# Fitting a minibinder to a greasy helix and an open strand

The site on this target, a putative pterin-4-alpha-carbinolamine dehydratase from Roseiflexus sp., poses two chemical problems at once. A largely hydrophobic helix offers an uneven surface of small side chains and aromatic rings. Beside it lies a strand edge with backbone hydrogen-bonding groups and charged side chains. Our 93-residue minibinder has to suit both.

Target sequence: MATRLSDAEIEERLGDLTGWTRQGNEIRKTFQLPSFPSAIAFVVNVAFLAEAAGHHPDIDIRWRKVTLSLTTHDAGGLTQKDFDLATQIDEIM

Starting binder: DQRELRKKYQRTMEEFIEAAIKLLRAENSGDEETARREAPEIKRLEKKLEKLEKLFDERSSSFLKKQFDIVYEIIELAAENDPEDIHVKLRLN

The two are predicted to dock like this:
Amino acid sequence: MATRLSDAEIEERLGDLTGWTRQGNEIRKTFQLPSFPSAIAFVVNVAFLAEAAGHHPDIDIRWRKVTLSLTTHDAGGLTQKDFDLATQIDEIM
Amino acid sequence: DQRELRKKYQRTMEEFIEAAIKLLRAENSGDEETARREAPEIKRLEKKLEKLEKLFDERSSSFLKKQFDIVYEIIELAAENDPEDIHVKLRLN
């Protein structure tokens, strides 16, 4: 069971990321890919990382824009799992 | 390592999606010349994806096979609509 992070811990971890923003109990980032096929291929890779981590984002695809939202439902908020996965996703790019 | 393998898979998947959309649009409009040209390319890319999938661990490989149903649905949507009108929301298990 992952431990819910405090507001201070969340702000610290957000400071280590680029382009991720907090909306309540979630963090989100929008990626714009060069084409729709590129966006879908990116989503497949995100799904791959999510499955390997056992932790899955919500994914919103609007043509070339992919918005990823991360939270840990079991914890009722953000945990280290959310930030670890966000880091891995950024490394795709 | 698996990071580089996933990147190669992503690039190959992008090529596959692009070709598949082009093929399906050609079939829908009766453009037999384009369909004939793209069909061998799709087969080649499918074989390449299959070979790459076998290089992943068993958990990852099984998951990728399940993702093809989603990718195919997205390909059909893209072939039937302007890409700019596409809005897909996914919650991955």

At the start, the binder's first and third helices cover the target from Phe36 to Glu51, while its short strand pairs with target Ile59 and Ile61. Each design below alters the parent, meaning the best binder so far. All structures and binding outcomes are computed, with no experiment behind them.

## 1. Positions 17 and 91

Changing isoleucine 17 to arginine and arginine 91 to methionine seems to hurt predicted binding badly. In the parent, Ile17 of the first helix rests against target Pro37 and Ile40, and Arg91 in the tail forms a salt bridge with target Asp58. The variant cannot be placed reliably. Either the charge in a nonpolar patch or the missing ion pair could be responsible. The parent stays.

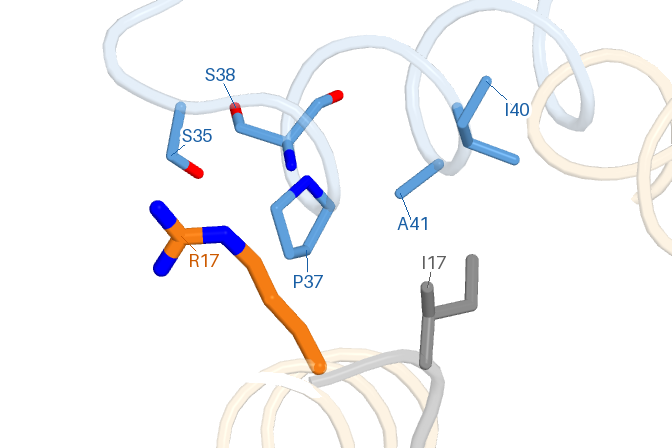
Isoleucine 17 to arginine, overlaid on the parent's pose near target Pro37 and Ile40, with the old side chain gray, the new one orange and target residues blue. Only one of the repeated predictions is pictured each time, with dashes for its possible hydrogen bonds; the discussion ignores those that don't recur across predictions.

## 2. Position 10

Next is glutamine 10 to leucine. Predicted verdict: a large gain. This first-helix residue gives up its contact with target Ala41 and its hydrogen bond to Asn45, and now lies against Val44 and Asn45. Binder Met13 and Gln67 also reach target Val44, while Arg6 takes over hydrogen bonding to target Asn45. Better cover of the valine plausibly explains the gain, although binder Arg59 loses a hydrogen bond to the target backbone. This becomes the parent.

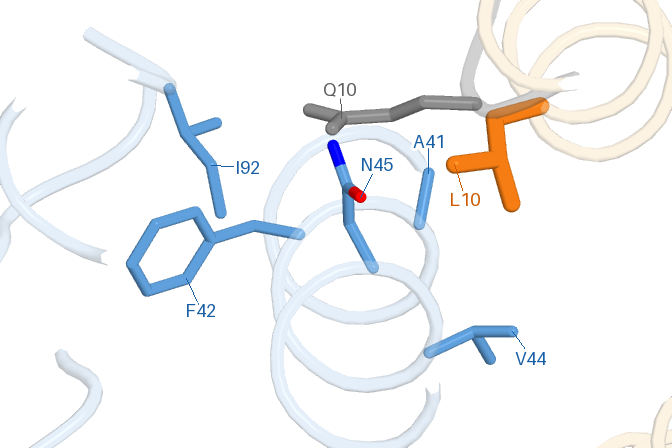
Glutamine 10 to leucine, beside target Ala41, Val44 and Asn45.

## 3. Positions 67 and 78

Glutamine 67 to phenylalanine and alanine 78 to leucine, placed in the parent, shift predicted binding sharply for the worse. Both sit in the third helix. Phe67 extends beyond target Val44 to Val43 and Ala47, while Leu78 leaves target Phe36 for Trp63. Binder Arg6, Met13 and Ser60 each lose a contact, suggesting that the added bulk disturbs the fit elsewhere. Neither change is kept.

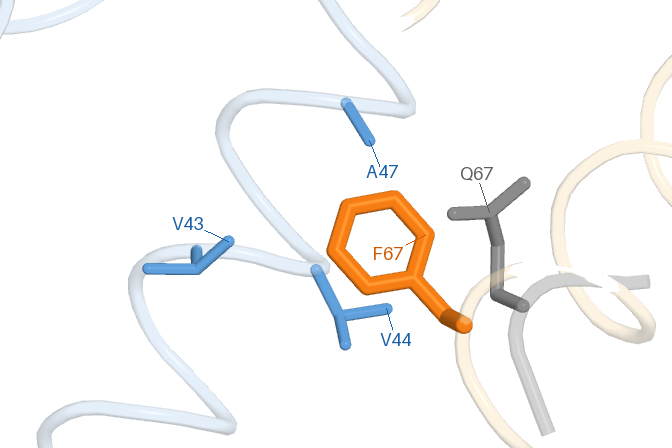
Glutamine 67 to phenylalanine, with target Val43, Val44 and Ala47.

## 4. Positions 63 and 92

With phenylalanine 63 to tyrosine and leucine 92 to lysine, modelled binding worsens greatly. In the third helix, Tyr63 keeps target Ala47 and Glu51 but loses Phe48. In the tail, Lys92 touches target His56 as leucine does. Binder Gln67 also slips off target Val44. Both changes add polarity, which may be costly to bury, and both are dropped.

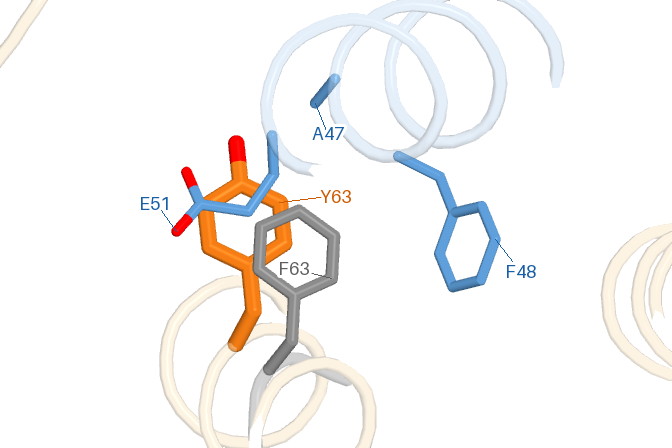
Phenylalanine 63 to tyrosine, near target Ala47, Phe48 and Glu51.

## 5. Positions 14, 78, 86 and 87

Together, glutamate 14 to arginine, alanine 78 to leucine, isoleucine 86 to proline and histidine 87 to glutamate seem to hurt predicted binding severely. No trustworthy pose emerges, so the parent, which stays, supplies the only clues. Its Glu14 touches target Pro37 and Ser38, its Ala78 and Ile86 meet target Phe36, and its His87 hydrogen bonds to target Asp60 and Arg62. Proline removes a backbone donor just before the binder's strand, and glutamate might repel target Asp60, but no single cause is isolated.

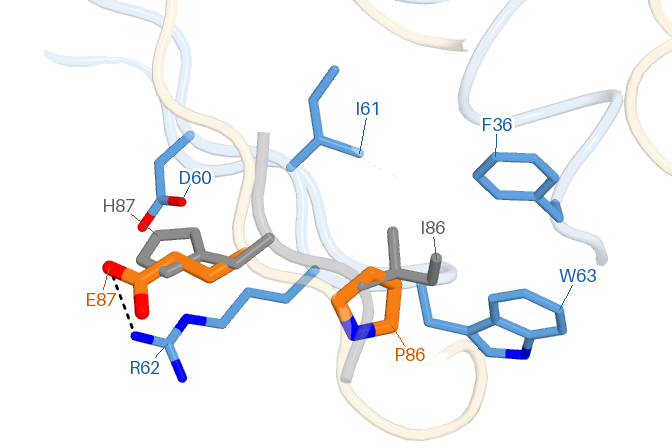
Histidine 87 to glutamate and isoleucine 86 to proline, near target Phe36, Asp60, Arg62 and Trp63.

## 6. Positions 14, 17, 18 and 78

This design changes glutamate 14 to arginine, isoleucine 17 to valine, glutamate 18 to arginine and alanine 78 to arginine. Computed verdict: a large loss. The original residues surround target Phe36, Pro37, Ser38 and Ile40. Crowding long, positive side chains around this mostly nonpolar patch may be the trouble, though the variant's placement is too uncertain to tell. The parent stands.

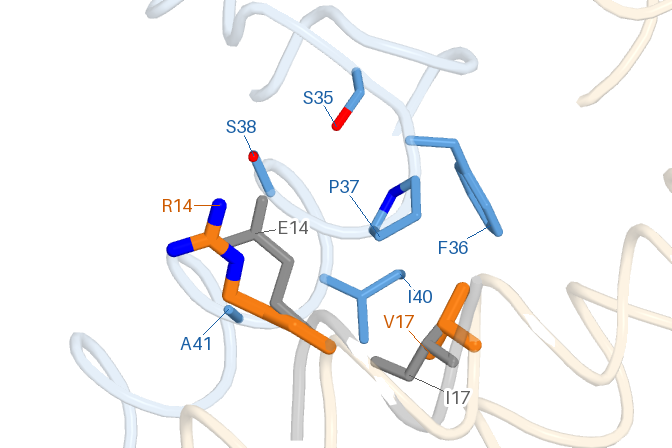
Glutamate 14 to arginine and isoleucine 17 to valine, around target Pro37, Ser38 and Ile40.

## 7. Positions 63, 64, 67 and 84

Phenylalanine 63 to methionine, leucine 64 to alanine, glutamine 67 to methionine and glutamate 84 to lysine together shift predicted binding favorably. Met63 keeps target Ala47, Phe48 and Glu51, Ala64 still touches target Phe48, and Met67 reaches target Ala47 as well as Val44. Loop position 84 has no consistent partner before or after.

Binder Tyr9 now meets target Phe48 and binder Arg59 regains its hydrogen bond, while Arg6 and Met13 lose the contacts gained in design 2. Flexible methionines may follow the target helix more closely, but the credit belongs to the whole set, which becomes the parent.

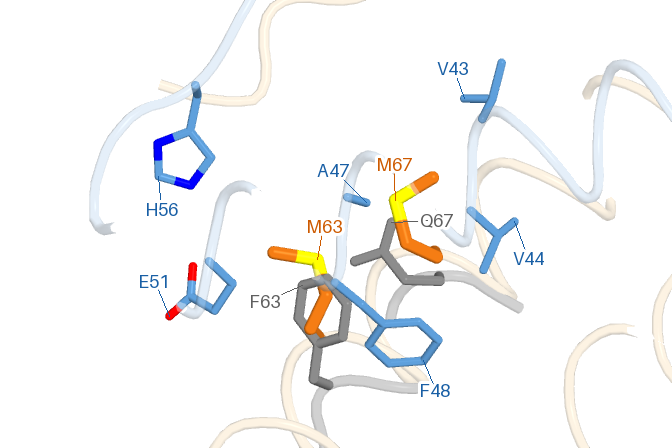
Phenylalanine 63 to methionine and glutamine 67 to methionine, against target Val44, Ala47, Phe48 and Glu51.

## 8. Positions 54 and 59

With lysine 54 to histidine and arginine 59 to proline, predicted binding holds. Position 54, in the second helix, makes no lasting target contact either way. In the third helix, Pro59 only grazes target Glu51, giving up arginine's salt bridge and hydrogen bond, while binder Asn93 picks up target His56. The lost bonds may be worth little because water competes for them. The parent is retained.

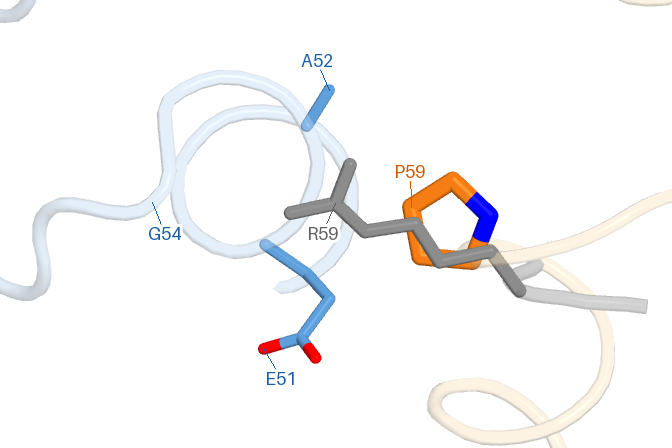
Arginine 59 to proline, near target Glu51, Ala52 and Gly54.

## 9. Position 60

The serine 60 to leucine change seems to do little to predicted binding. Either residue leans from the third helix onto target Phe48, and binder Asn93 again finds target His56. The ring already has several binder neighbors, so more hydrocarbon may add little here. The parent keeps serine.

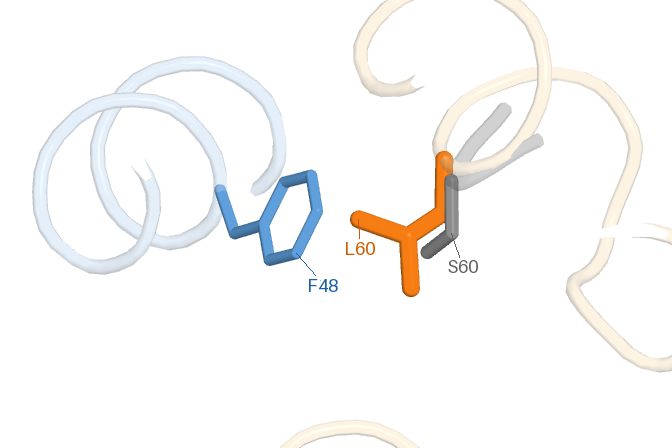
Serine 60 to leucine, beside target Phe48.

## 10. Positions 83 and 86

Next come proline 83 to isoleucine and isoleucine 86 to tryptophan. Predicted verdict: a loss. Both lie in the loop before the binder's strand. Ile83 keeps target Trp63, and Trp86 touches target Ile61 as well as Phe36, but binder Val88 loses its side-chain contact with that isoleucine. The large ring may crowd the strand, or removing proline may loosen the loop. Neither change is kept.

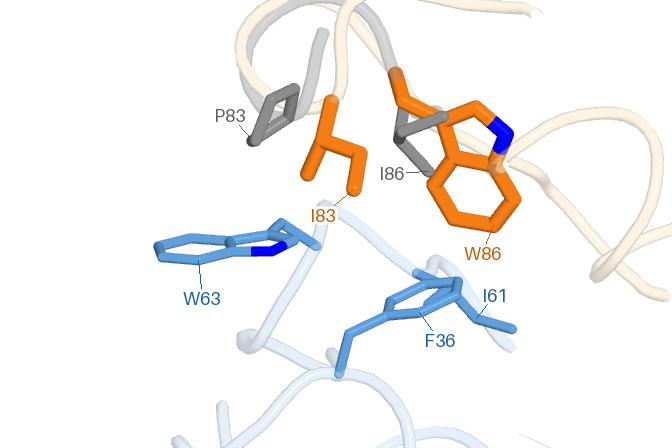
Isoleucine 86 to tryptophan and proline 83 to isoleucine, with target Phe36, Ile61 and Trp63.

## 11. Position 60

Serine 60 to asparagine, placed in the parent, leaves modelled binding about where it is. Asn60 still meets target Phe48, and binder Asn93 gains target His56. Binder Arg59 loses its salt bridge and hydrogen bond to target Glu51, another hint that these are dispensable. The parent stays.

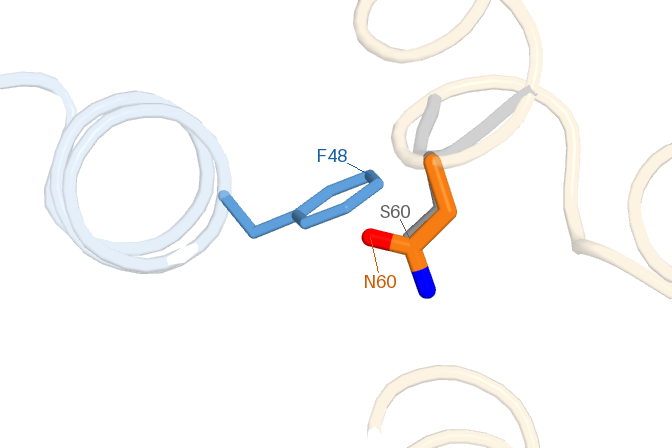
Serine 60 to asparagine, beside target Phe48.

## 12. Position 59

With arginine 59 to lysine, computed binding holds. Lysine keeps the positive charge but only brushes target Glu51 and Ala52, and binder Asn93 again touches target His56. Since both proline and lysine are tolerated, this position appears undemanding. Arginine remains in the parent.

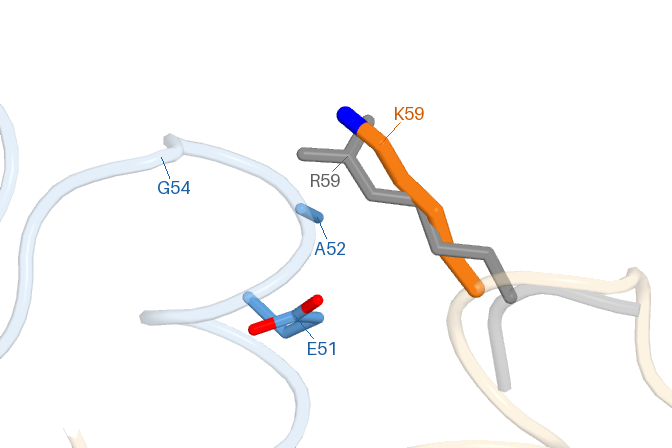
Arginine 59 to lysine, near target Glu51, Ala52 and Gly54.

## 13. Position 18

Changing glutamate 18 to leucine seems to make no real difference to predicted binding. Both side chains reach from the first helix to target Pro37, and the contact between binder Asn93 and target His56 recurs. Glutamate's methylene groups may already provide all the nonpolar surface that the proline can use. The change is not carried forward.

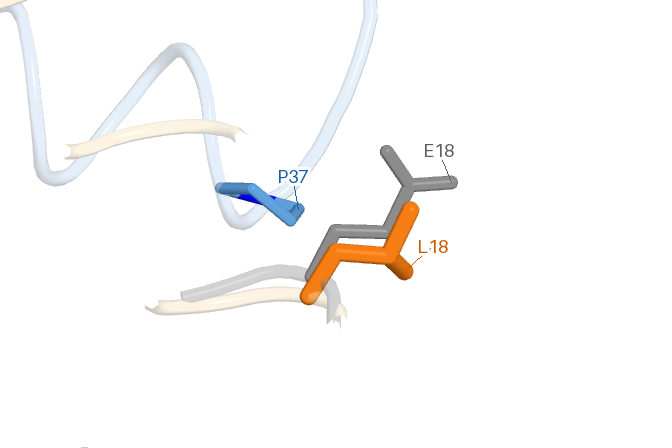
Glutamate 18 to leucine, next to target Pro37.

## 14. Positions 10 and 60

This design pairs leucine 10 to glutamine with serine 60 to leucine. Modelled verdict: a gain. Gln10 trades target Val44 and Phe48 for Ala41 and Phe42, and hydrogen bonds to Asn45. Binder Arg6 also bonds to that asparagine and touches target Leu49. Binder Tyr9 now covers target Val44, and Leu60 spans target Phe48 and Glu51, though Leu92 loses target His56.

Leu60 alone is neutral in design 9, so glutamine makes the difference in its company. Why the reversal from design 2? Perhaps, with binder Met67 and Tyr9 covering the valine, position 10 is more useful as a polar partner. This becomes the parent.

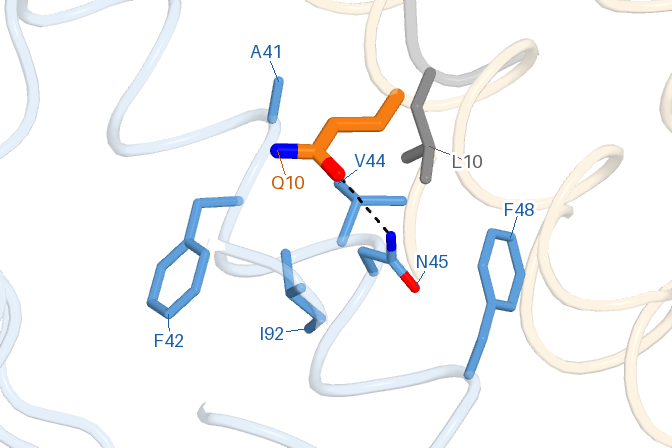
Leucine 10 to glutamine, among target Ala41, Phe42, Val44 and Asn45.

## 15. Position 67

Methionine 67 to alanine, placed in the parent, shifts predicted binding unfavorably. Alanine still touches target Val44 but falls short of Ala47. With no other contacts changing, methionine's reach across this shallow hydrophobic patch is the likely advantage. Met67 stays.

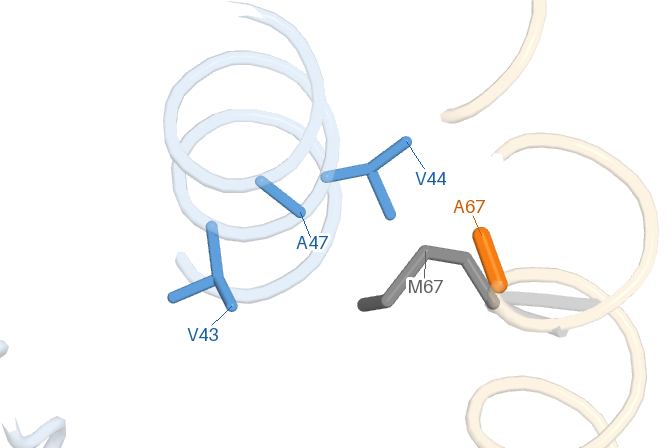
Methionine 67 to alanine, facing target Val43, Val44 and Ala47.

## 16. Positions 10, 14, 86 and 88

With glutamine 10 to glutamate, glutamate 14 to aspartate, isoleucine 86 to valine and valine 88 to isoleucine, predicted binding holds. Glu10 keeps the hydrogen bond to target Asn45, Asp14 stays on target Pro37 and Ser38, and Ile88 still pairs with target Ile61. Val86 loses target Phe36 and a backbone hydrogen bond to target Trp63. These conservative changes apparently preserve enough of the interface, but the parent stands.

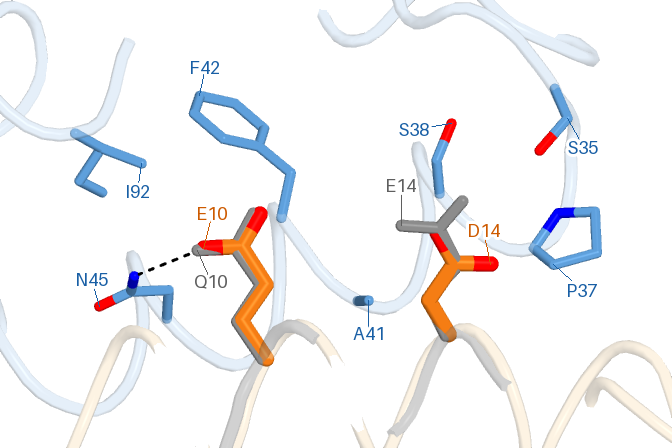
Glutamine 10 to glutamate and glutamate 14 to aspartate, near target Pro37, Ser38, Ala41 and Asn45.

## What this target wants

The best binder is design 14, predicted to bind far better than the start. It differs from the start by Leu60, Met63, Ala64, Met67 and Lys84.

Final sequence: DQRELRKKYQRTMEEFIEAAIKLLRAENSGDEETARREAPEIKRLEKKLEKLEKLFDERLSSMAKKMFDIVYEIIELAAENDPKDIHVKLRLN

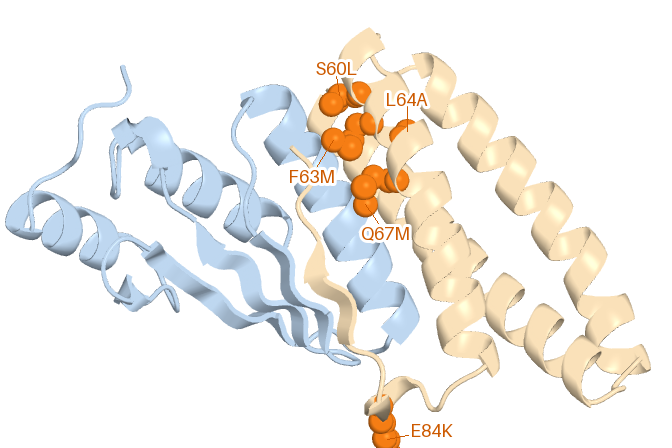
The final complex, with the target pale blue, the binder pale orange and side chains that differ from the start as orange spheres.

The predictions favor hydrophobic cover over target Val44, Ala47 and Phe48, supplied by binder Tyr9, Phe56, Leu60, Met63, Ala64 and Met67. The clearest single case is position 67, where long, flexible methionine beats alanine. Binder position 10 depends on its neighbors: leucine is favored in the starting context, and a hydrogen-bonding partner for target Asn45 once the third helix is repacked.

Around target Phe36, Pro37 and Ile40, the favored binders keep nonpolar Ile17, Ile21 and Ile74, plus small Ala78. Along the strand, they keep backbone pairing through Val88 and Leu90, with His87 and Arg91 meeting the target's charged side chains. Binder positions 18, 59 and 60 tolerate quite different residues.

The predictions disfavor combinations that put arginine at binder position 17, bulk at 78, proline or tryptophan at 86, or more polar residues at 63 and 92, though none of these is tested alone. They also favor revisiting a position after its surroundings change.